Researcher: The target is the carrier domain of the non-reducing polyketide synthase pks12 from Talaromyces marneffei: QSKLRIRQRILELITENSGESVSTIKDEVSLQDVGIDSLSVIELKESFEDAFSVQFGDWDFGLHLTVRELVDYVVISS

The starting design is an 86-residue minibinder: MSSSSREYRRELKALFKPLRAAHKEFKELAAAASSGDSSKSKAKAVRAAKGKLLDLATKLKNYLAEKNDPESAKQVDKFIDAVEAL

Predicted complex (target, then binder):
Amino acid sequence: QSKLRIRQRILELITENSGESVSTIKDEVSLQDVGIDSLSVIELKESFEDAFSVQFGDWDFGLHLTVRELVDYVVISS
Amino acid sequence: MSSSSREYRRELKALFKPLRAAHKEFKELAAAASSGDSSKSKAKAVRAAKGKLLDLATKLKNYLAEKNDPESAKQVDKFIDAVEAL
């Protein structure tokens, strides 16, 4: 289903940004826990907006967000 | 997505690419220097990498401020402050 495709794409983008393997990332881990830093979170935000054709606007897109929250937000916004 | 939005994202990618490489280089050199294998040439390399990283981050901050994205510019400024503290 589209949610599973969205999750896989999010994990791919996180991997491209962090350099860490995506295969073991659990939904409850945060971007900070994966090793994303304050610079990479800005680039990741832009990458998500580009990849999913969504706009986050003033939403608090930051290091606190978990994989689950990112997936859910993209699903709702799409 | 409008053509101006695509151009903005293209320009951002062009700014992020060298910045990401500079950040990786700085982290690698700083980690090597802090492992107890400290040398004068390593300390100089860390300082040079830090300067390059800060220059590139400042360019990104200025671009984001020019494009009227003050929230992203603030995030970059926090990153700059964190690097300067190292």

How does it sit?

Modeller: All structures and outcomes here are computed, not measured. The binder's first and third helices cover the target's hydrophobic L39 and I42, using F16, L19, H23, Q75, V76 and F79. Binder R9 and R20 form salt bridges with target E46 and E43, L12 rests against E46, and S72 hydrogen-bonds to target K45. Each step is compared with the reference, the best design so far.

Researcher: Does Y8R make the association less stable?

Modeller: No, predicted stability is about the same, so the reference stays. In helix 1, Y8 only grazes target E46, and arginine finds no lasting partner. Binder M1 gains contact with target D50.

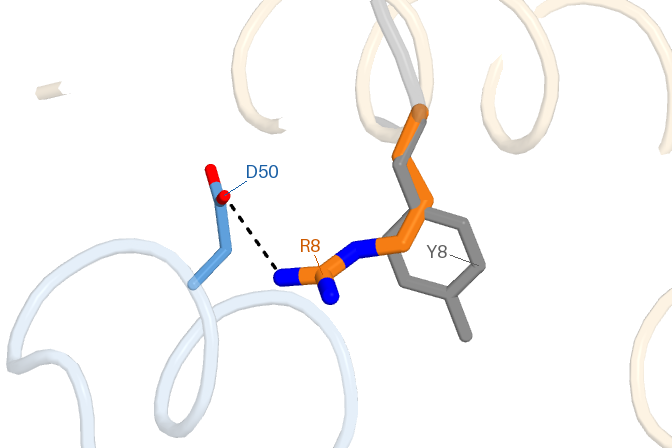
Y8R near target D50, with the old binder laid onto the new pose; in close-ups the old side chain is gray, the new one orange and target residues blue. These views use one predicted model apiece and draw its polar contacts as dashes; only those that persist from model to model count as bonds in the text.

Researcher: What is the expected outcome of Q75L?

Modeller: Likely comparable to the reference, and not kept. In helix 3, glutamine lies against target I42. Leucine also reaches target V41, but the added hydrophobic contact brings no clear gain.

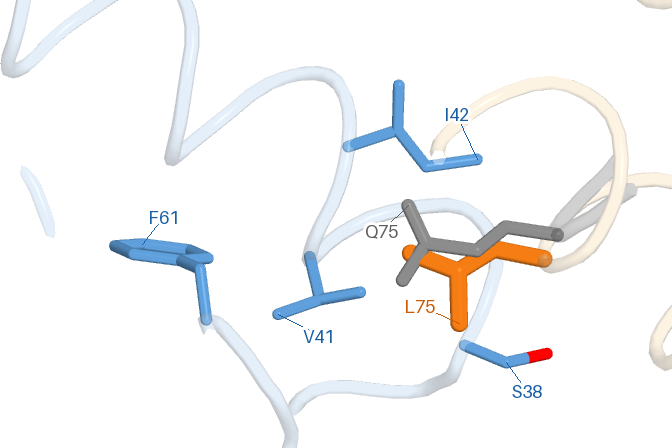
Q75L with target S38, V41, I42 and F61.

Researcher: Does L19K improve affinity?

Modeller: No, predicted affinity is steady, so L19 stays. Lysine keeps leucine's contact with target L39, adding a salt bridge to target D37 and a hydrogen bond to S40. The pose shifts and other contacts form, without net benefit.

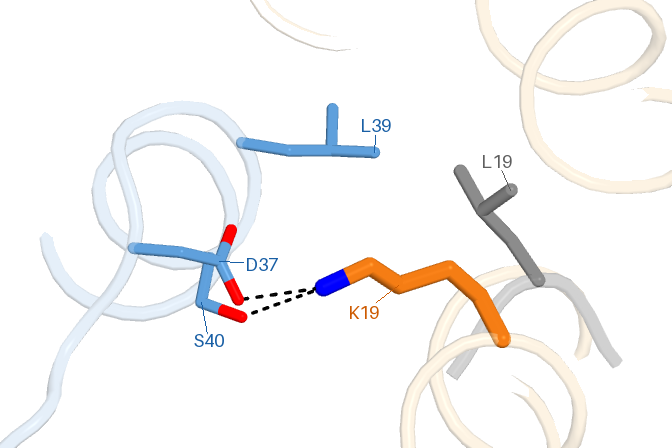
L19K with target D37, L39 and S40.

Researcher: Do F16H and L19M together destabilize the complex?

Modeller: Yes, it is predicted to be less stable, and both are dropped. F16 spans target L39, I42 and E43, and L19 adjoins L39. The variant has no reliable pose. Polar histidine may suit that patch poorly, but either edit could be responsible.

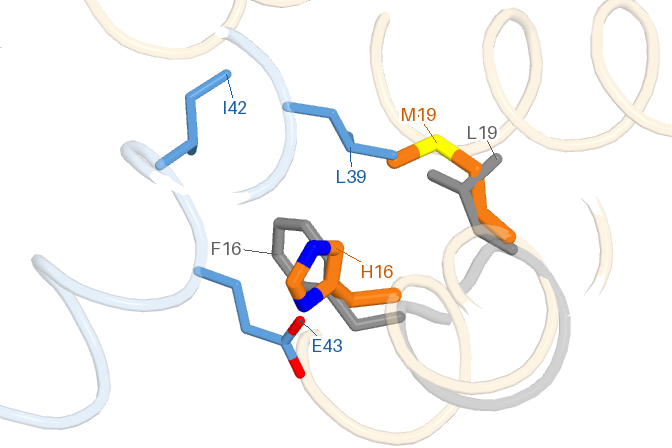
F16H and L19M, laid onto the earlier pose, with target L39, I42 and E43.

Researcher: How should V76M compare with the reference?

Modeller: Likely comparable, so valine stays. The longer methionine keeps valine's contact with target I42 and extends to L39, while binder D69 pairs with target K45. It seems to fit without helping.

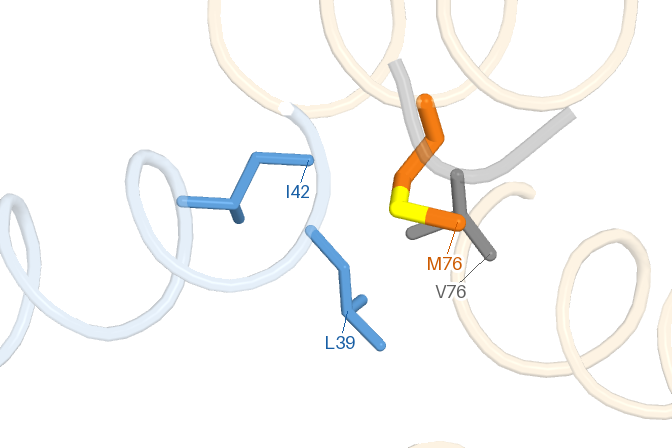
V76M with target L39 and I42.

Researcher: Does V76P raise affinity?

Modeller: No, predicted affinity drops, and the edit is discarded. Where valine meets target I42, proline leaves the binder's placement uncertain. Lacking a backbone amide hydrogen, it probably disrupts helix 3.

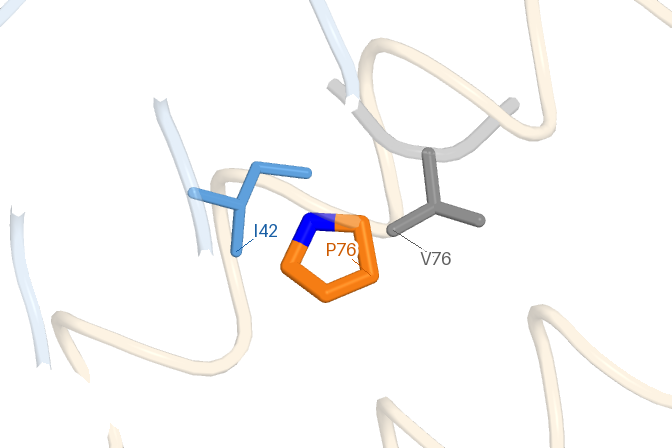
V76P with target I42.

Researcher: Does F16V loosen the association?

Modeller: No, computed stability is about the same, and F16 remains. Valine touches target E43 but loses the ring's reach to L39 and I42. New contacts elsewhere, including binder D69 with target K45 and binder Q75 with target V41, may compensate.

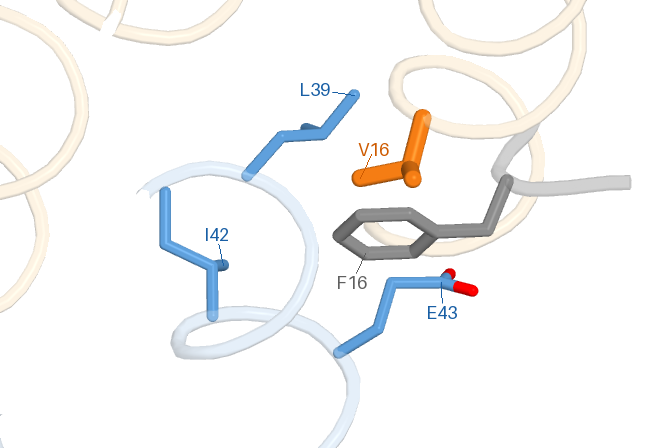
F16V with target L39, I42 and E43.

Researcher: What is expected from L64Y?

Modeller: Likely improved, and it becomes the reference. From helix 2, leucine makes no consistent contact with the target. The longer tyrosine reaches target I42, plausibly burying more of that hydrophobic side chain.

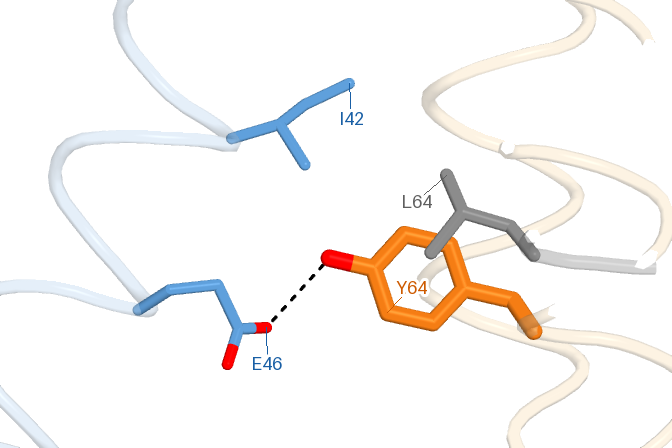
L64Y with target I42 and E46.

Researcher: Is affinity higher with R9I?

Modeller: No, predicted affinity drops sharply, so R9 stays. In this reference the arginine lies against target D50, and with isoleucine no dependable pose emerges. A short, nonpolar side chain probably suits these acidic surroundings badly.

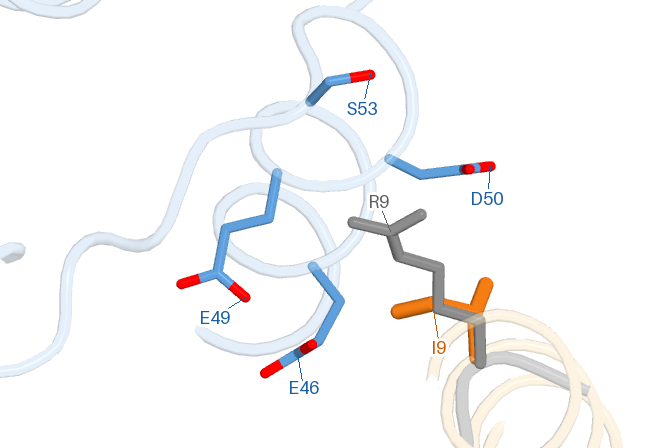
R9I, laid onto the earlier pose, with target E46, E49, D50 and S53.

Researcher: Do F16T and R20E make the complex less stable?

Modeller: Yes, much less stable in the prediction, and neither is kept. F16 contacts target I42 and E43, and R20 forms a salt bridge with E43. The variant has no trustworthy pose. Glutamate could repel E43 and threonine offers less hydrophobic surface, but their effects cannot be separated.

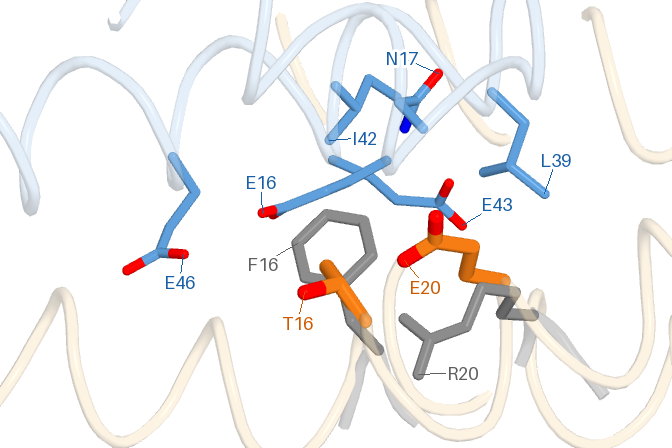
F16T and R20E with target residues including L39, I42, E43 and E46.

Researcher: What is the outlook for F16S alone?

Modeller: Likely severely impaired, so it is dropped. The ring's contacts with target I42 and E43 give way to an uncertain pose. Since valine is tolerated in the earlier design, the position may need hydrophobic character more than a ring.

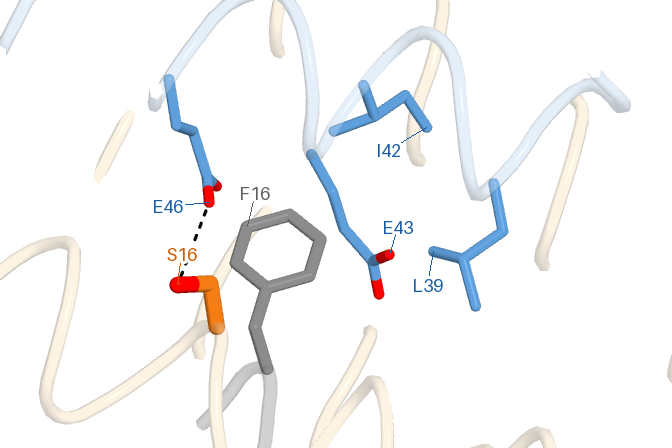
F16S with target L39, I42, E43 and E46.

Researcher: Does H23M improve affinity?

Modeller: No, modelled affinity falls, and H23 stays. Histidine sits against target L39, whereas methionine only brushes L39 and D37. The rigid ring may cover this edge better than a flexible chain.

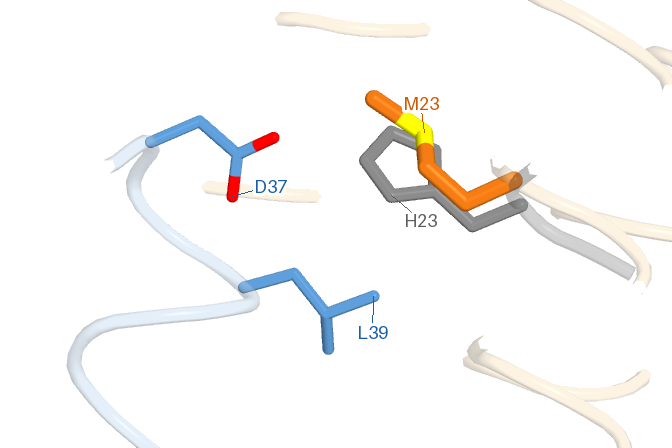
H23M with target D37 and L39.

Researcher: Does L19W weaken the association?

Modeller: Yes, it is predicted to be less stable, and the edit is dropped. Leucine contacts target L39, while tryptophan yields no convincing pose. With slender lysine tolerated earlier, the broad ring may be too bulky.

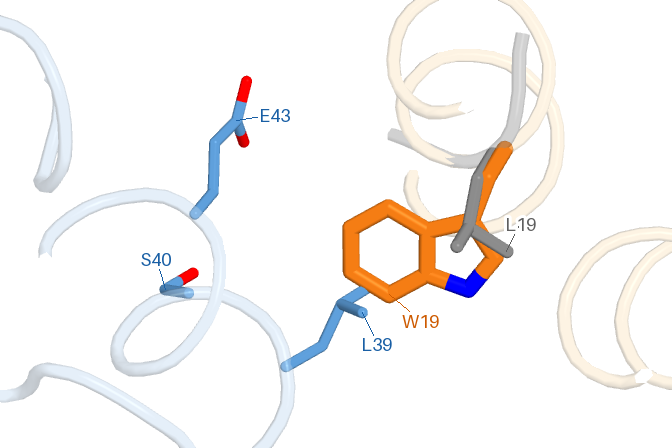
L19W, laid onto the earlier pose, with target L39, S40 and E43.

Researcher: How should Y8R fare with Y64 present?

Modeller: Likely improved, making it the new reference. Tyrosine only skims target E46, but arginine now forms a salt bridge with it. Binder R9 gains one with target D50, though V76 loses its packing against target I42. Charge pairing probably helps, and the earlier neutral result suggests it depends on the surrounding design.

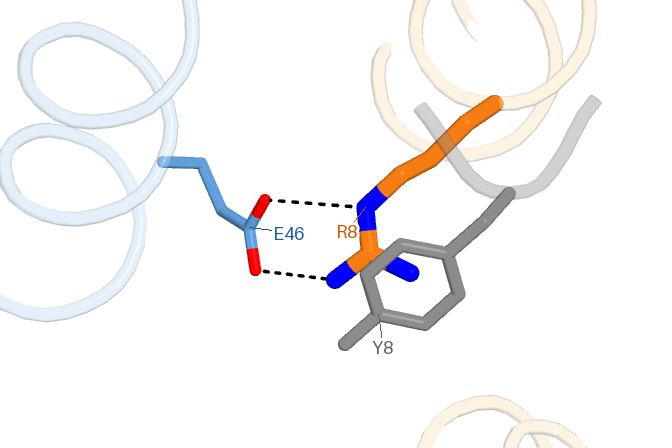
Y8R with target E46.

Researcher: Do R8F and V76H together increase affinity?

Modeller: No, predicted affinity falls steeply, and both are discarded. Phenylalanine cannot replace R8's salt bridge to target E46, and histidine puts a polar ring where V76 lightly touches target I42. The pose becomes unreliable, and either edit could be the cause.

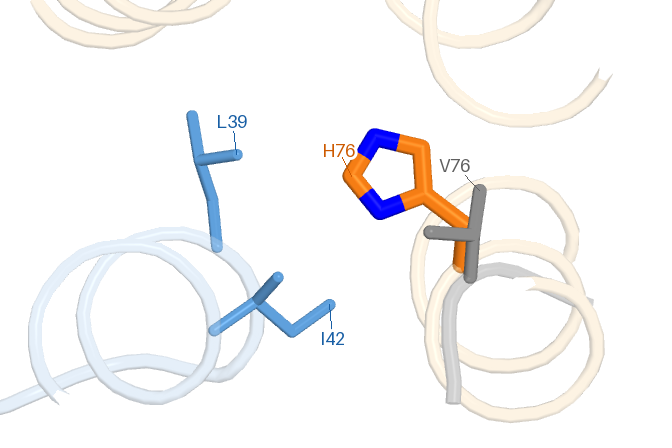
V76H with target L39 and I42.

Researcher: Do L19A and Q75L destabilize the association?

Modeller: No, it is predicted to become more stable, and both enter the reference. Alanine gives up most of leucine's contact with target L39. L75 keeps contact with target I42 and trades glutamine's hydrogen bonds, to target K45 and the F61 backbone, for packing against F61. Binder E71 meets target D58, and V76 returns to I42. Better hydrophobic fit may explain it, but neither edit is isolated here, and Q75L alone is neutral in the starting design.

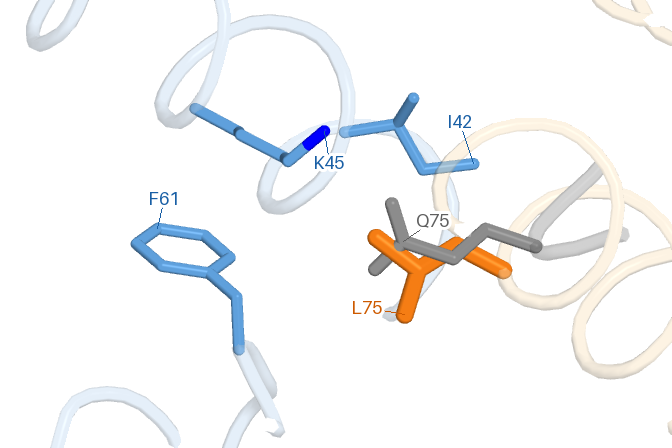
Q75L with target I42, K45 and F61.

Researcher: What is the expected result of F16Y?

Modeller: Likely comparable, so phenylalanine stays. Tyrosine retains target E43 but not L39 or I42, and binder Y64 loses contact with target I42 and E46. The contacts do not explain why this costs so little.

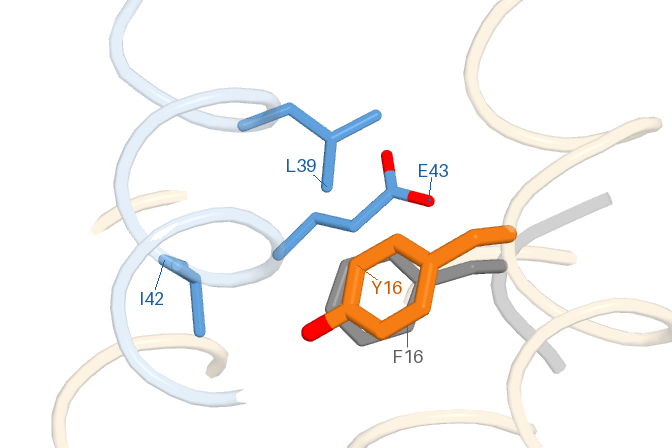
F16Y with target L39, I42 and E43.

Researcher: Does V76I improve affinity?

Modeller: No, predicted affinity drops greatly, and valine stays. Both side chains touch target I42, and binder E71 loses contact with target D58. That hardly explains so large a fall, especially as the larger methionine is tolerated in the starting design.

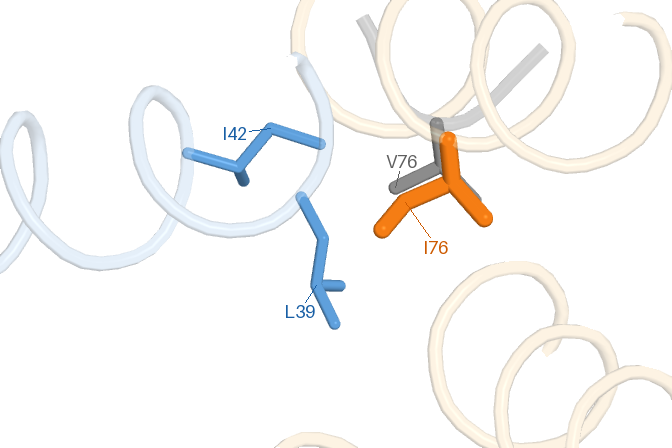
V76I with target L39 and I42.

Researcher: Does A82V make the association less stable?

Modeller: No, computed stability rises, and the edit is kept. In helix 3, alanine has no regular target contact, and valine just grazes target S38. It may fill a little space at the rim, though so faint a contact is a weak explanation.

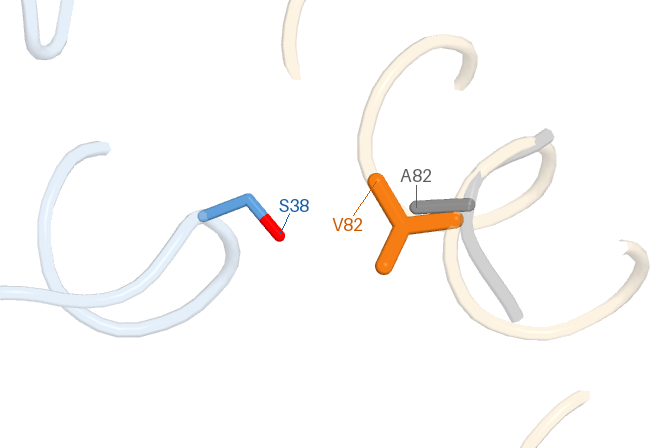
A82V with target S38.

Researcher: Which design is best overall?

Modeller: The one carrying Y8R, L19A, L64Y, Q75L and A82V. Its predicted binding is far better than the start's, and its interface is confidently modelled: MSSSSRERRRELKALFKPARAAHKEFKELAAAASSGDSSKSKAKAVRAAKGKLLDLATKLKNYYAEKNDPESAKLVDKFIDVVEAL

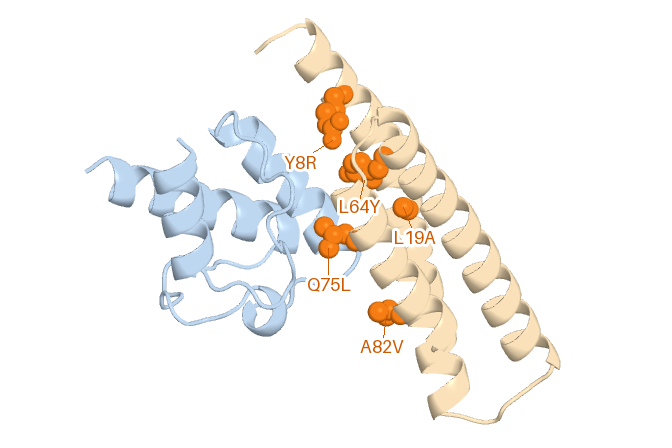
The final complex, with the target pale blue, the binder pale orange and side chains that differ from the start as orange spheres.

Researcher: What does this target want from a binder?

Modeller: The predictions favor hydrophobic cover for target L39, I42 and F61, with positive charge around it. Binder F16, H23 and F79 cover L39, while F16, Y64, L75 and V76 surround I42. L75 also reaches F61, and Y64 hydrogen-bonds to target E46. Binder R8, R9, R20 and K27 pair with target E46, D50, E43 and D37 respectively, and binder D69 and S72 engage target K45.

On the binder, they favor long basic side chains facing those acids, a largely hydrophobic residue at 16, histidine over methionine at 23, tyrosine at 64 and valine at 76 and 82. Alanine at 19 does well alongside leucine at 75. They disfavor isoleucine at 9, serine at 16, tryptophan at 19, and proline or isoleucine at 76. Extra contacts alone do not ensure a predicted gain, and an edit that is neutral in one design can help in another.